# Designing an antibody against a bacterial winged helix-turn-helix domain-containing protein

Target sequence (its residues carry no prefix): MQERIGYTAGNIWDYLSQNGEATSNRLKTALKENDKAISLALGWLARENKIEFVKEGRSQLIRLKT

Starting antibody Fv (heavy chain H: and light chain L:, each numbered sequentially): VH: EVQLVESGGGLVQPKGSLKLSCATSGFTFSDYIMHWVRQAPGKDLEWVARIFKKSVNYATYYAASVKDRITISRDDSQSMLYLEMNSLRSEDTAMYYCVRNSAKGQGMALEFWGQGTTLTVSS VL: EIQMTQTTSSLSASLGDRVTISCRASQDIGYNVNWYQQQPDGAVKLLIYYADDLHSGVPSRFSGSGSGTDYSLTITNLEQEDIATYFCQQKGGYTYTFGGGTKLEIK

The predicted pose of the binder on its target:
């Protein structure tokens, strides 16, 4: 379980580094992951201080803190 | 046409050092994540390292087998990819391929491969 | 590090056949599997990404599938040009690993 969360977190990091910021739904679709997997991995990345959540109008975007 | 041309391979003694180069053309080099992959004679393909774009400060990742002995780097102004290897061992003997990652949106896929350059570590 | 196992190291089939090449991951990796074809001369091509997405320019007789830890590459209507070694590869967790390859021969 924890290995799987770290695996998905790495894939989210890779995606954001290639594509810039994204919504949670975009990450789910692009990475072929379910909502739970994405949410757990986002928590992992946030815990590591690698991402931030940014409000743009009505949307919440995820982006790298680099 | 996309071209990836590796060079700098050769015969090296154990514990020696070598720097491989990959000259690229036919695409905007700075837009792509780049990789090195190797294959020992008669063996499996082995991913070695990758280097990201300027937007993430050229972040790098390495296979555990080569960690601390190699450095991947790039020069976007010259469209060049590099692999510097130190403390060479017999198990580093392989064909080394320069590889371009797929376009964004397709994730991490080893899309375009060069012809390779051979590194041989003698006794 | 995630291990990718291709138990079958070589496979013989006839022209026009359907073959399936298997790959097993040491843990659940979702859809994070790519498939590659290595020609006898060493040239490598990407066939499948994200377990079942066909790469541009690859014939539709190639397809990928997978569930849990088990993944497959299927080739239908085998042609002479399909003589090659096929590798699966996991792509995540900041590192990547390849399977041992399956050499396909046409008899």
């Amino acid at each position: 379980m924890q290995e799987r969360i770290g695996y998905t977190a790495g894939n989210i990091w890779d995606y954001l580094s290639q594509n810039g910021e994204a919504t949670s739904n975009r990450l789910k679709t692009a990475l072929k992951e379910n909502d739970k997997a994405i949410s757990l991995a986002l928590g992992w990345l946030a815990r590591e201080n690698k991402i931030e959540f940014v409000k743009e109008g009505r949307s919440q975007l995820i982006r790298l803190k680099t | 046409e996309v071209q990836l041309v590796e060079s700098g391979g050769g015969l090296v003694q154990p514990k020696g050092s070598l720097k491989l180069s990959c000259a690229t053309s036919g695409f905007t080099f700075s837009d792509y994540i780049m990789h090195w992959v190797r294959q020992a004679p008669g063996k499996d393909l082995e991913w070695v390292a990758r280097i990201f774009k300027k937007s993430v400060n050229y972040a790098t990742y390495y296979a555990a087998s080569v960690k601390d002995r190699i450095t991947i780097s790039r020069d976007d102004s010259q469209s060049m990819l590099y692999l510097e290897m130190n403390s060479l061992r017999s198990e580093d003997t392989a064909m080394y391929y320069c590889v371009r990652n797929s376009a964004k949106g397709q994730g991490m896929a080893l899309e375009f491969w060069g012809q390779g350059t051979t590194l041989t570590v003698s006794s | 590090e995630i291990q990718m196992t291709q138990t079958t190291s070589s496979l013989s089939a006839s022209l026009g056949d359907r073959v399936t090449i298997s790959c097993r991951a040491s843990q659940d990796i979702g859809y994070n599997v790519n498939w590659y074809q290595q020609q006898p001369d060493g040239a490598v091509k990407l066939l499948i990404y994200y377990a079942d997405d066909l790469h541009s320019g690859v014939p539709s007789r190639f397809s990928g599938s997978g569930s849990g830890t088990d993944y497959s590459l299927t080739i239908t209507n085998l042609e002479q040009e399909d003589i090659a070694t096929y590798f699966c590869q996991q792509k995540g967790g900041y590192t990547y690993t390849f399977g041992g390859g399956t050499k396909l021969e046409i008899k």

Every structure and binding effect described here is a computational prediction, not a measurement.

## Round 1

Problem: How does H:R50Y/L:G30D compare with the starting design, our first baseline?

Solution: It is far inferior by the score, and the baseline stays. No reliable binding mode emerges, so only the old contacts offer clues. H:R50 forms a salt bridge with D14 that tyrosine cannot replace, while L:G30 only grazes R4. Either mutation could be responsible.

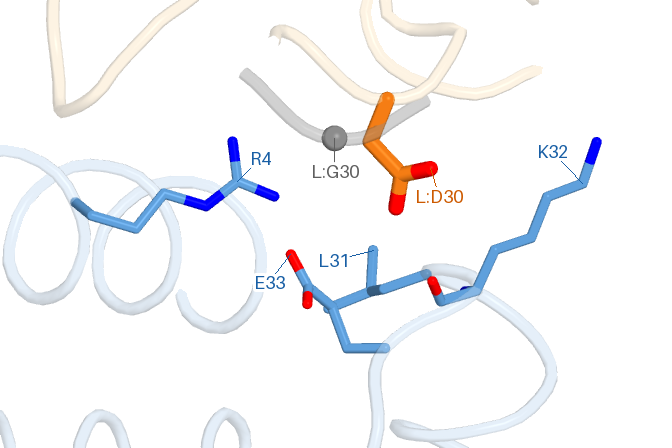
L:G30D near R4, L31, K32 and E33, with the old side chain gray, the new one orange and target residues blue. The close-ups each come from a single predicted structure, whose polar contacts are dashed; the text counts only contacts that most of the models share.

## Round 2

Problem: What does H:F52V/H:G105L do to binding?

Solution: Predicted binding is about unchanged, so the baseline is kept. In CDR-H2, H:F52 lies against W13, D14 and S17, whereas the smaller valine reaches only W13. In CDR-H3, position 105 loses its backbone hydrogen bond to N19. New contacts elsewhere, including H:V56 with L64 and L:Y96 with D14, may offset these losses.

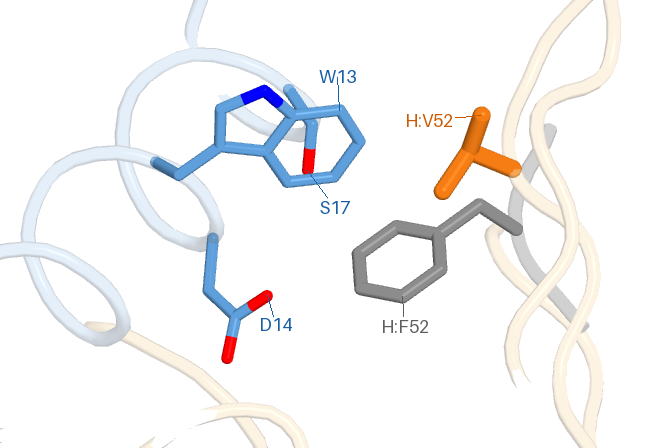
H:F52V beside W13, D14 and S17.

## Round 3

Problem: How does the complex respond to H:V56Y/H:N101L?

Solution: The pair is predicted to destabilize it and is dropped. H:V56 rests against W13 and S17. Tyrosine keeps S17, reaches L64 and hydrogen-bonds to the L16 backbone, but leaves W13. Position 101 remains marginal to Q18. The compact valine may suit the tryptophan better, though the mutations are not tested separately.

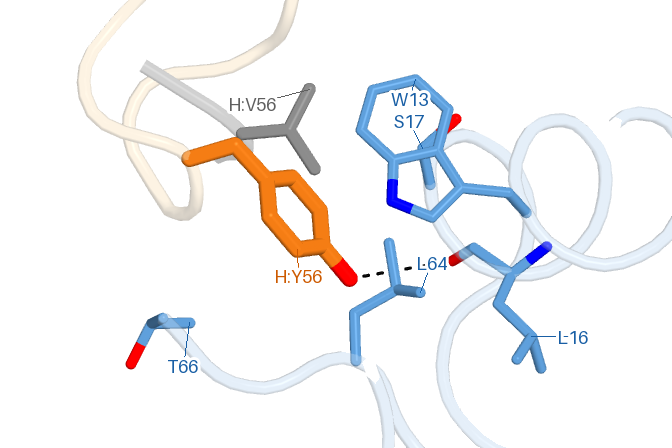
H:V56Y with W13, L16, S17, L64 and T66.

## Round 4

Problem: What is the effect of H:N101K/H:G107F/L:D52E?

Solution: These mutations are predicted to weaken binding greatly, and the baseline stands. The model cannot place the antibody with confidence. H:N101 and H:G107 sit at the edge of Q18, where larger side chains might crowd CDR-H3. L:D52E keeps the charge but lengthens the side chain that pairs with K32. The cause remains unresolved.

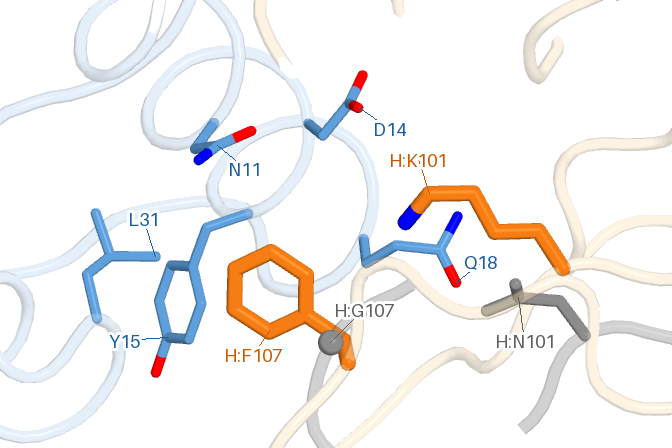
H:G107F and H:N101K with N11, D14, Y15, Q18 and L31.

## Round 5

Problem: How does L:D53N/L:G92Y fare?

Solution: It is predicted to stabilize the complex greatly and becomes the baseline. In CDR-L3, L:G92 offers only a backbone hydrogen bond to Y7. Tyrosine lays its ring against R4 and Y7 and hydrogen-bonds to T8 and the R4 backbone. Covering this helical surface plausibly outweighs the loss of the salt bridges from L:D53 to K32 and from H:R50 to D14.

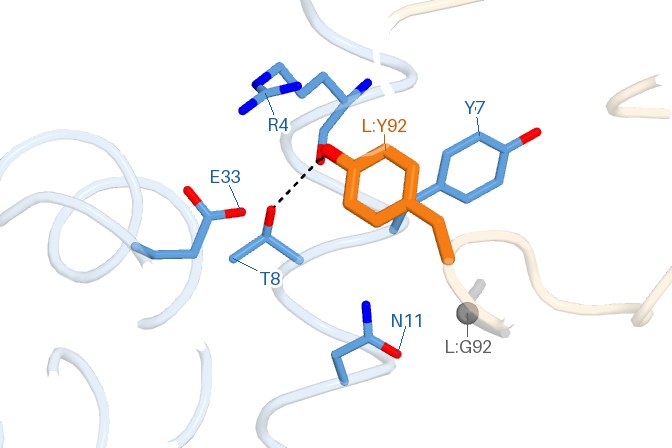
L:G92Y with R4, Y7, T8, N11 and E33.

## Round 6

Problem: What happens with H:K53M/L:Y92G?

Solution: The variant is inferior by the score and is set aside. Glycine only brushes Y7 and N11, and neighbouring L:Y94 loses its packing with G6 and Y7. Position 53 of the heavy chain stays peripheral to S17 and Q18. Although the H:R50 salt bridge returns, losing the ring probably costs more.

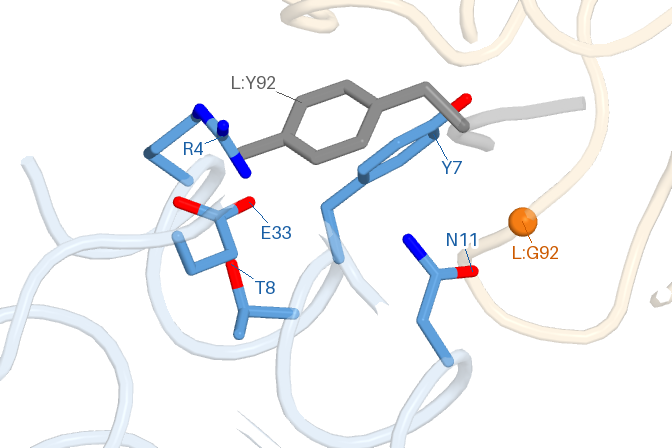
L:Y92G with R4, Y7, T8, N11 and E33.

## Round 7

Problem: How does H:S102N/H:A103S, in CDR-H3, affect binding?

Solution: Binding is predicted to weaken, so the baseline holds. Asparagine keeps the backbone hydrogen bond from position 102 to Q18 and adds a side-chain bond, while position 103 still hardly meets Q18. Elsewhere, L:Y92 loses its bond to T8. The local contacts do not explain the decline: an extra hydrogen bond is no guarantee of a gain.

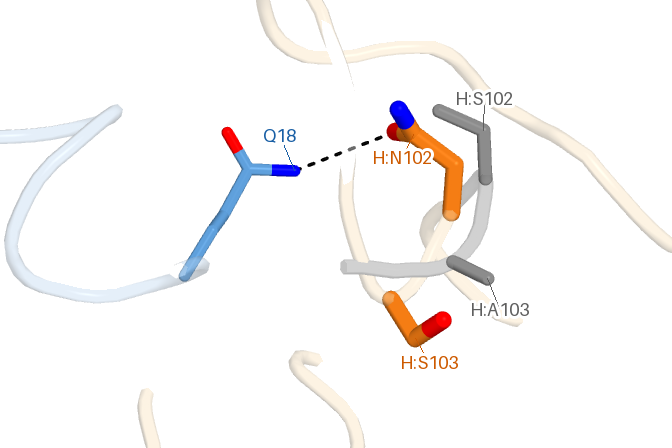
H:S102N and H:A103S beside Q18.

## Round 8

Problem: Where does L:G30S/L:Y94N stand against the baseline?

Solution: By the score it is far inferior, and it is discarded. In CDR-L1, serine gains a hydrogen bond to E33 where glycine has no lasting contact. Asparagine, however, gives up the packing of L:Y94 against G6 and Y7 and its bond to the G6 backbone. L:Y92 also lets go of R4, suggesting that CDR-L3 loosens its hold on the helix.

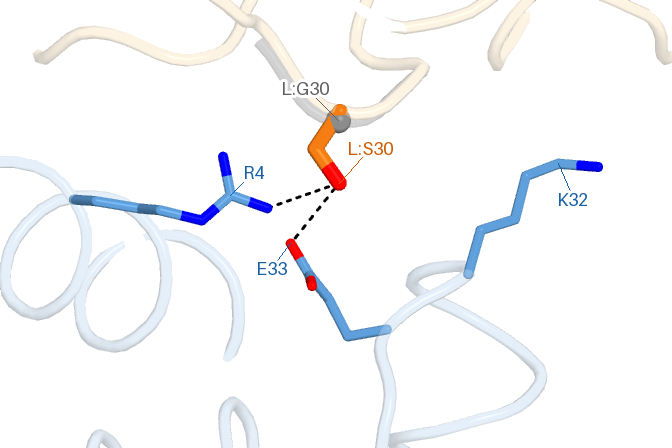
L:G30S near R4, K32 and E33.

## Round 9

Problem: What follows from H:N101S/H:G107A/L:Y92R?

Solution: The set is predicted to destabilize the complex severely and is not kept. No dependable arrangement is found. Arginine replaces the ring that contacts R4, Y7 and T8, and might be repelled by R4. Alanine could disturb the backbone bond from H:G107 to Q18, which H:N101 only skims. Neither explanation is established.

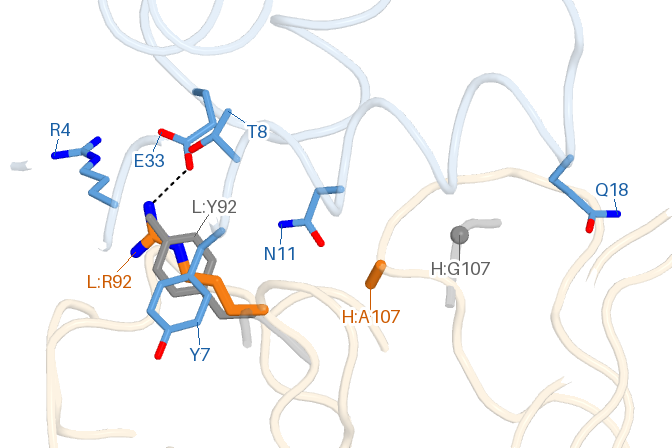
L:Y92R and H:G107A with R4, Y7, T8, N11, Q18 and E33.

## Round 10

Problem: What does H:S55T/L:K91G change?

Solution: It is predicted to weaken binding sharply, leaving the baseline in place. Before and after, H:55 only grazes S17 and L:91 only grazes N11. Yet L:Y92 loses its hydrogen bonds to R4 and T8. A flexible glycine next door may unsettle the loop, but the mutated residues' own contacts do not account for the drop.

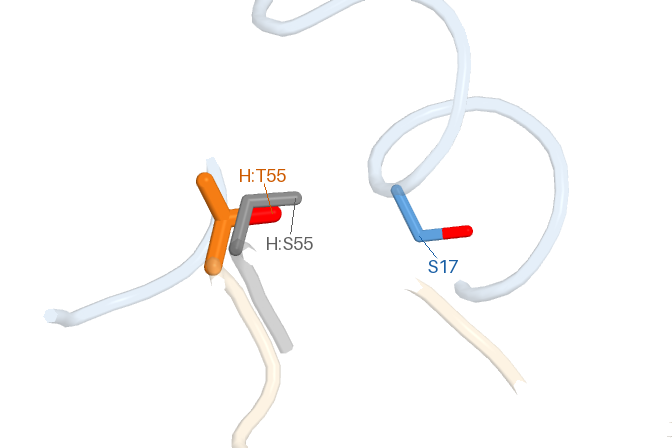
H:S55T beside S17.

## Round 11

Problem: How does H:S55N/L:Y94R compare?

Solution: It is superior by the score and becomes the baseline. Asparagine reaches the S17 backbone with a hydrogen bond that serine does not make. Arginine leaves the tyrosine's site at G6 and Y7, lies against G10, bonds to its backbone and forms a salt bridge with D14. Its length and positive charge appear to suit this acidic spot, though either mutation may contribute. L:Y92 trades its R4 and T8 contacts for a backbone bond to N11.

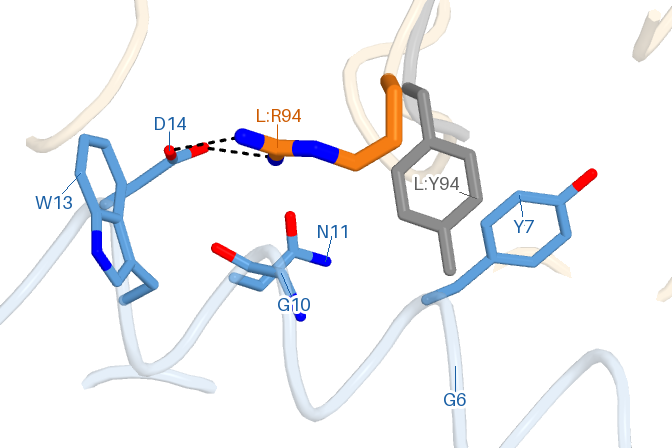
L:Y94R with G6, Y7, G10, N11, W13 and D14.

## Round 12

Problem: What is the result of L:N53D/L:Y92G/L:R94Y?

Solution: Restoring the starting light chain is predicted to destabilize the complex greatly, so the baseline remains. L:D53 regains its salt bridge with K32, and L:G92 its backbone bond to Y7. But the ring against Y7 is gone, and L:Y94 merely brushes the target's K50 instead of engaging G10 and D14. The CDR-L3 side chains seem to matter more than the recovered charge pair.

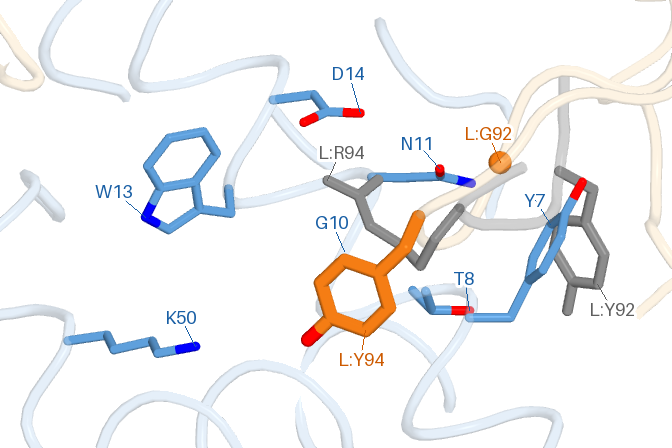
L:Y92G and L:R94Y with Y7, T8, G10, N11, W13, D14 and K50 of the target.

## Round 13

Problem: What does H:K53M/L:Y50F/L:H55N do?

Solution: The combination is predicted to strengthen binding and is carried forward as the baseline. Methionine settles against Q18, which lysine only skims. In CDR-L2, phenylalanine preserves the tyrosine's packing with L31 and K32 and its backbone bond to K32, so the hydroxyl appears dispensable. L:55 makes no lasting contact either way. The new packing may help, although H:K53M also appears in the inferior variant of round 6, and H:G105 and H:G107 lose backbone bonds here.

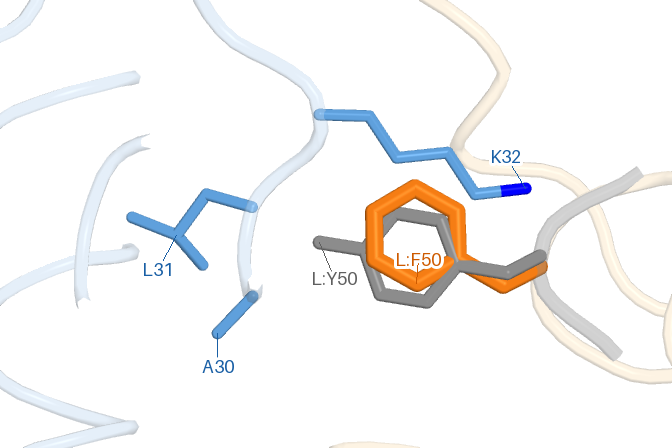
L:Y50F beside A30, L31 and K32.

## Round 14

Problem: How does the complex take L:F50A/L:K91S?

Solution: The pair is predicted to destabilize it and is dropped. Alanine keeps the backbone bond to K32 but is too short to cover L31 and K32. Position 91 stays at the fringe of N11. Lost hydrophobic packing is the likeliest cause, although replacing L:K91 also accompanies the decline in round 10.

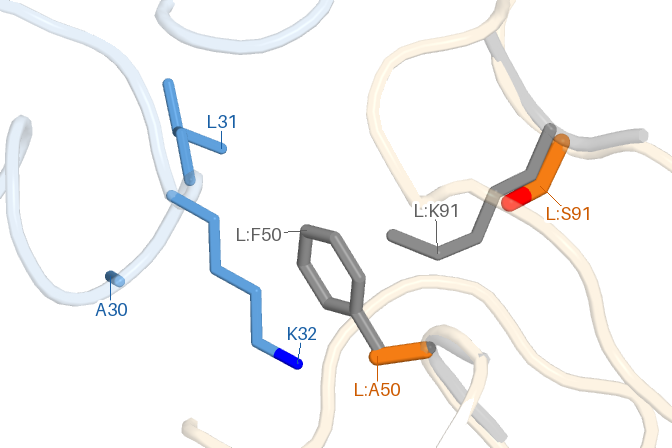
L:F50A and L:K91S with A30, L31 and K32.

## Round 15

Problem: How does L:Y31F/L:F50L/L:Y92R perform?

Solution: It is inferior by the score, and the baseline is unchanged. L:F31 lies against K32 just as tyrosine does. L:L50 holds K32 but loses L31. L:R92 keeps the Y7 packing and gains a salt bridge with E33, yet loses the backbone bond to N11 and comes close to the positive R4. Repulsion and reduced coverage of L31 may both count against it.

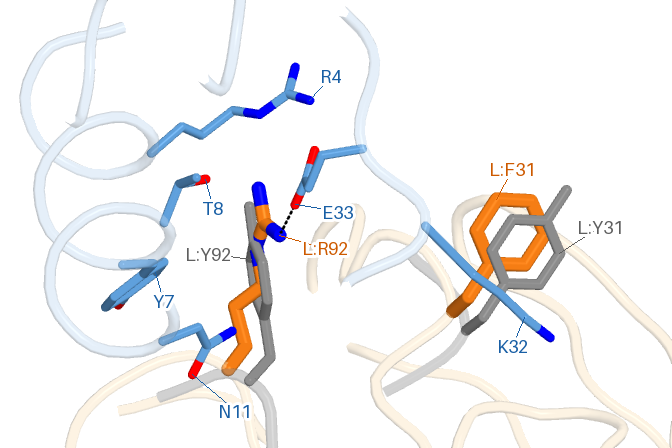
L:Y92R and L:Y31F with R4, Y7, T8, N11, K32 and E33.

## Round 16

Problem: What comes of H:N55S/L:F50Y/L:R94Y?

Solution: Predicted binding weakens greatly, and the baseline is retained. Serine loses the bond to the S17 backbone, and L:Y50 keeps L31 and its backbone bond to K32 but no longer lies against K32. L:Y94 returns to G6 and Y7, abandoning G10 and the D14 salt bridge. This supports the reading of round 11 without separating its mutations.

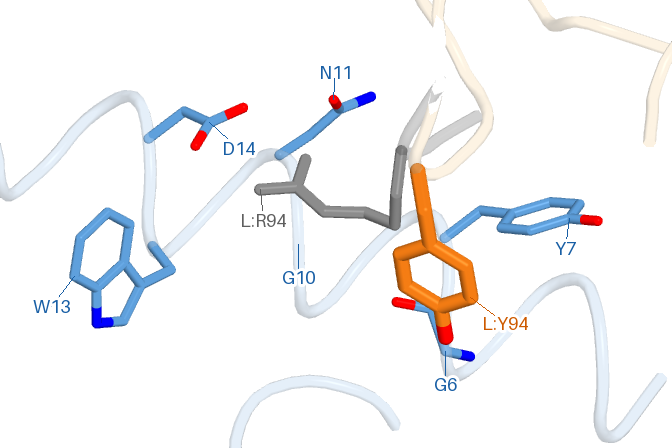
L:R94Y with G6, Y7, G10, N11, W13 and D14.

## What this target wants from a binder

The best design is the round 13 baseline, H:K53M/H:S55N/L:Y50F/L:D53N/L:H55N/L:G92Y/L:Y94R. It is far superior to the start by the score, and its interface is predicted with confidence.

Final sequence: VH: EVQLVESGGGLVQPKGSLKLSCATSGFTFSDYIMHWVRQAPGKDLEWVARIFMKNVNYATYYAASVKDRITISRDDSQSMLYLEMNSLRSEDTAMYYCVRNSAKGQGMALEFWGQGTTLTVSS VL: EIQMTQTTSSLSASLGDRVTISCRASQDIGYNVNWYQQQPDGAVKLLIYFADNLNSGVPSRFSGSGSGTDYSLTITNLEQEDIATYFCQQKYGRTYTFGGGTKLEIK

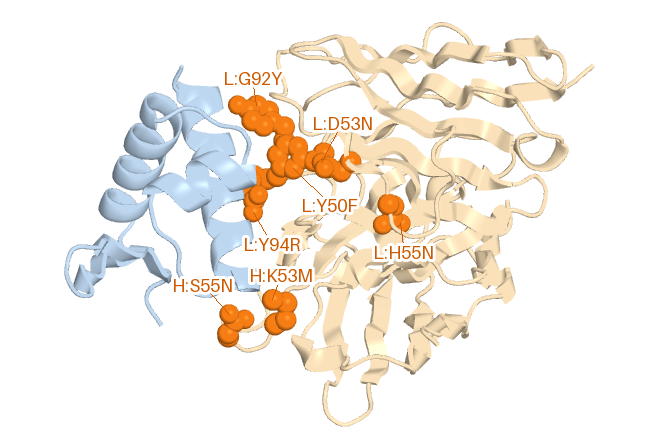
The final complex, with the target pale blue, the binder pale orange and side chains that differ from the start shown as orange spheres.

Along the target's helical face, the predictions favor a tyrosine at L:92 against Y7 and a long, positive arginine at L:94 that spans G10 and pairs with D14. Around W13, S17 and Q18, they favor hydrophobic packing from H:F52, H:M53 and a compact H:V56, with H:N55 bonding to the S17 backbone. At L31 and K32, they favor an aromatic ring at L:50, with L:Y31 and the acidic L:D52 also engaging the lysine. Salt bridges from H:R50 and L:D53 appear dispensable.

The predictions disfavor designs with glycine or arginine at L:92, alanine or leucine at L:50, or replacements of L:K91, H:N101 or H:G107. Because every round combines mutations, these preferences are inferences about individual positions. Overall, they favor keeping the target's surface well covered over collecting extra polar bonds.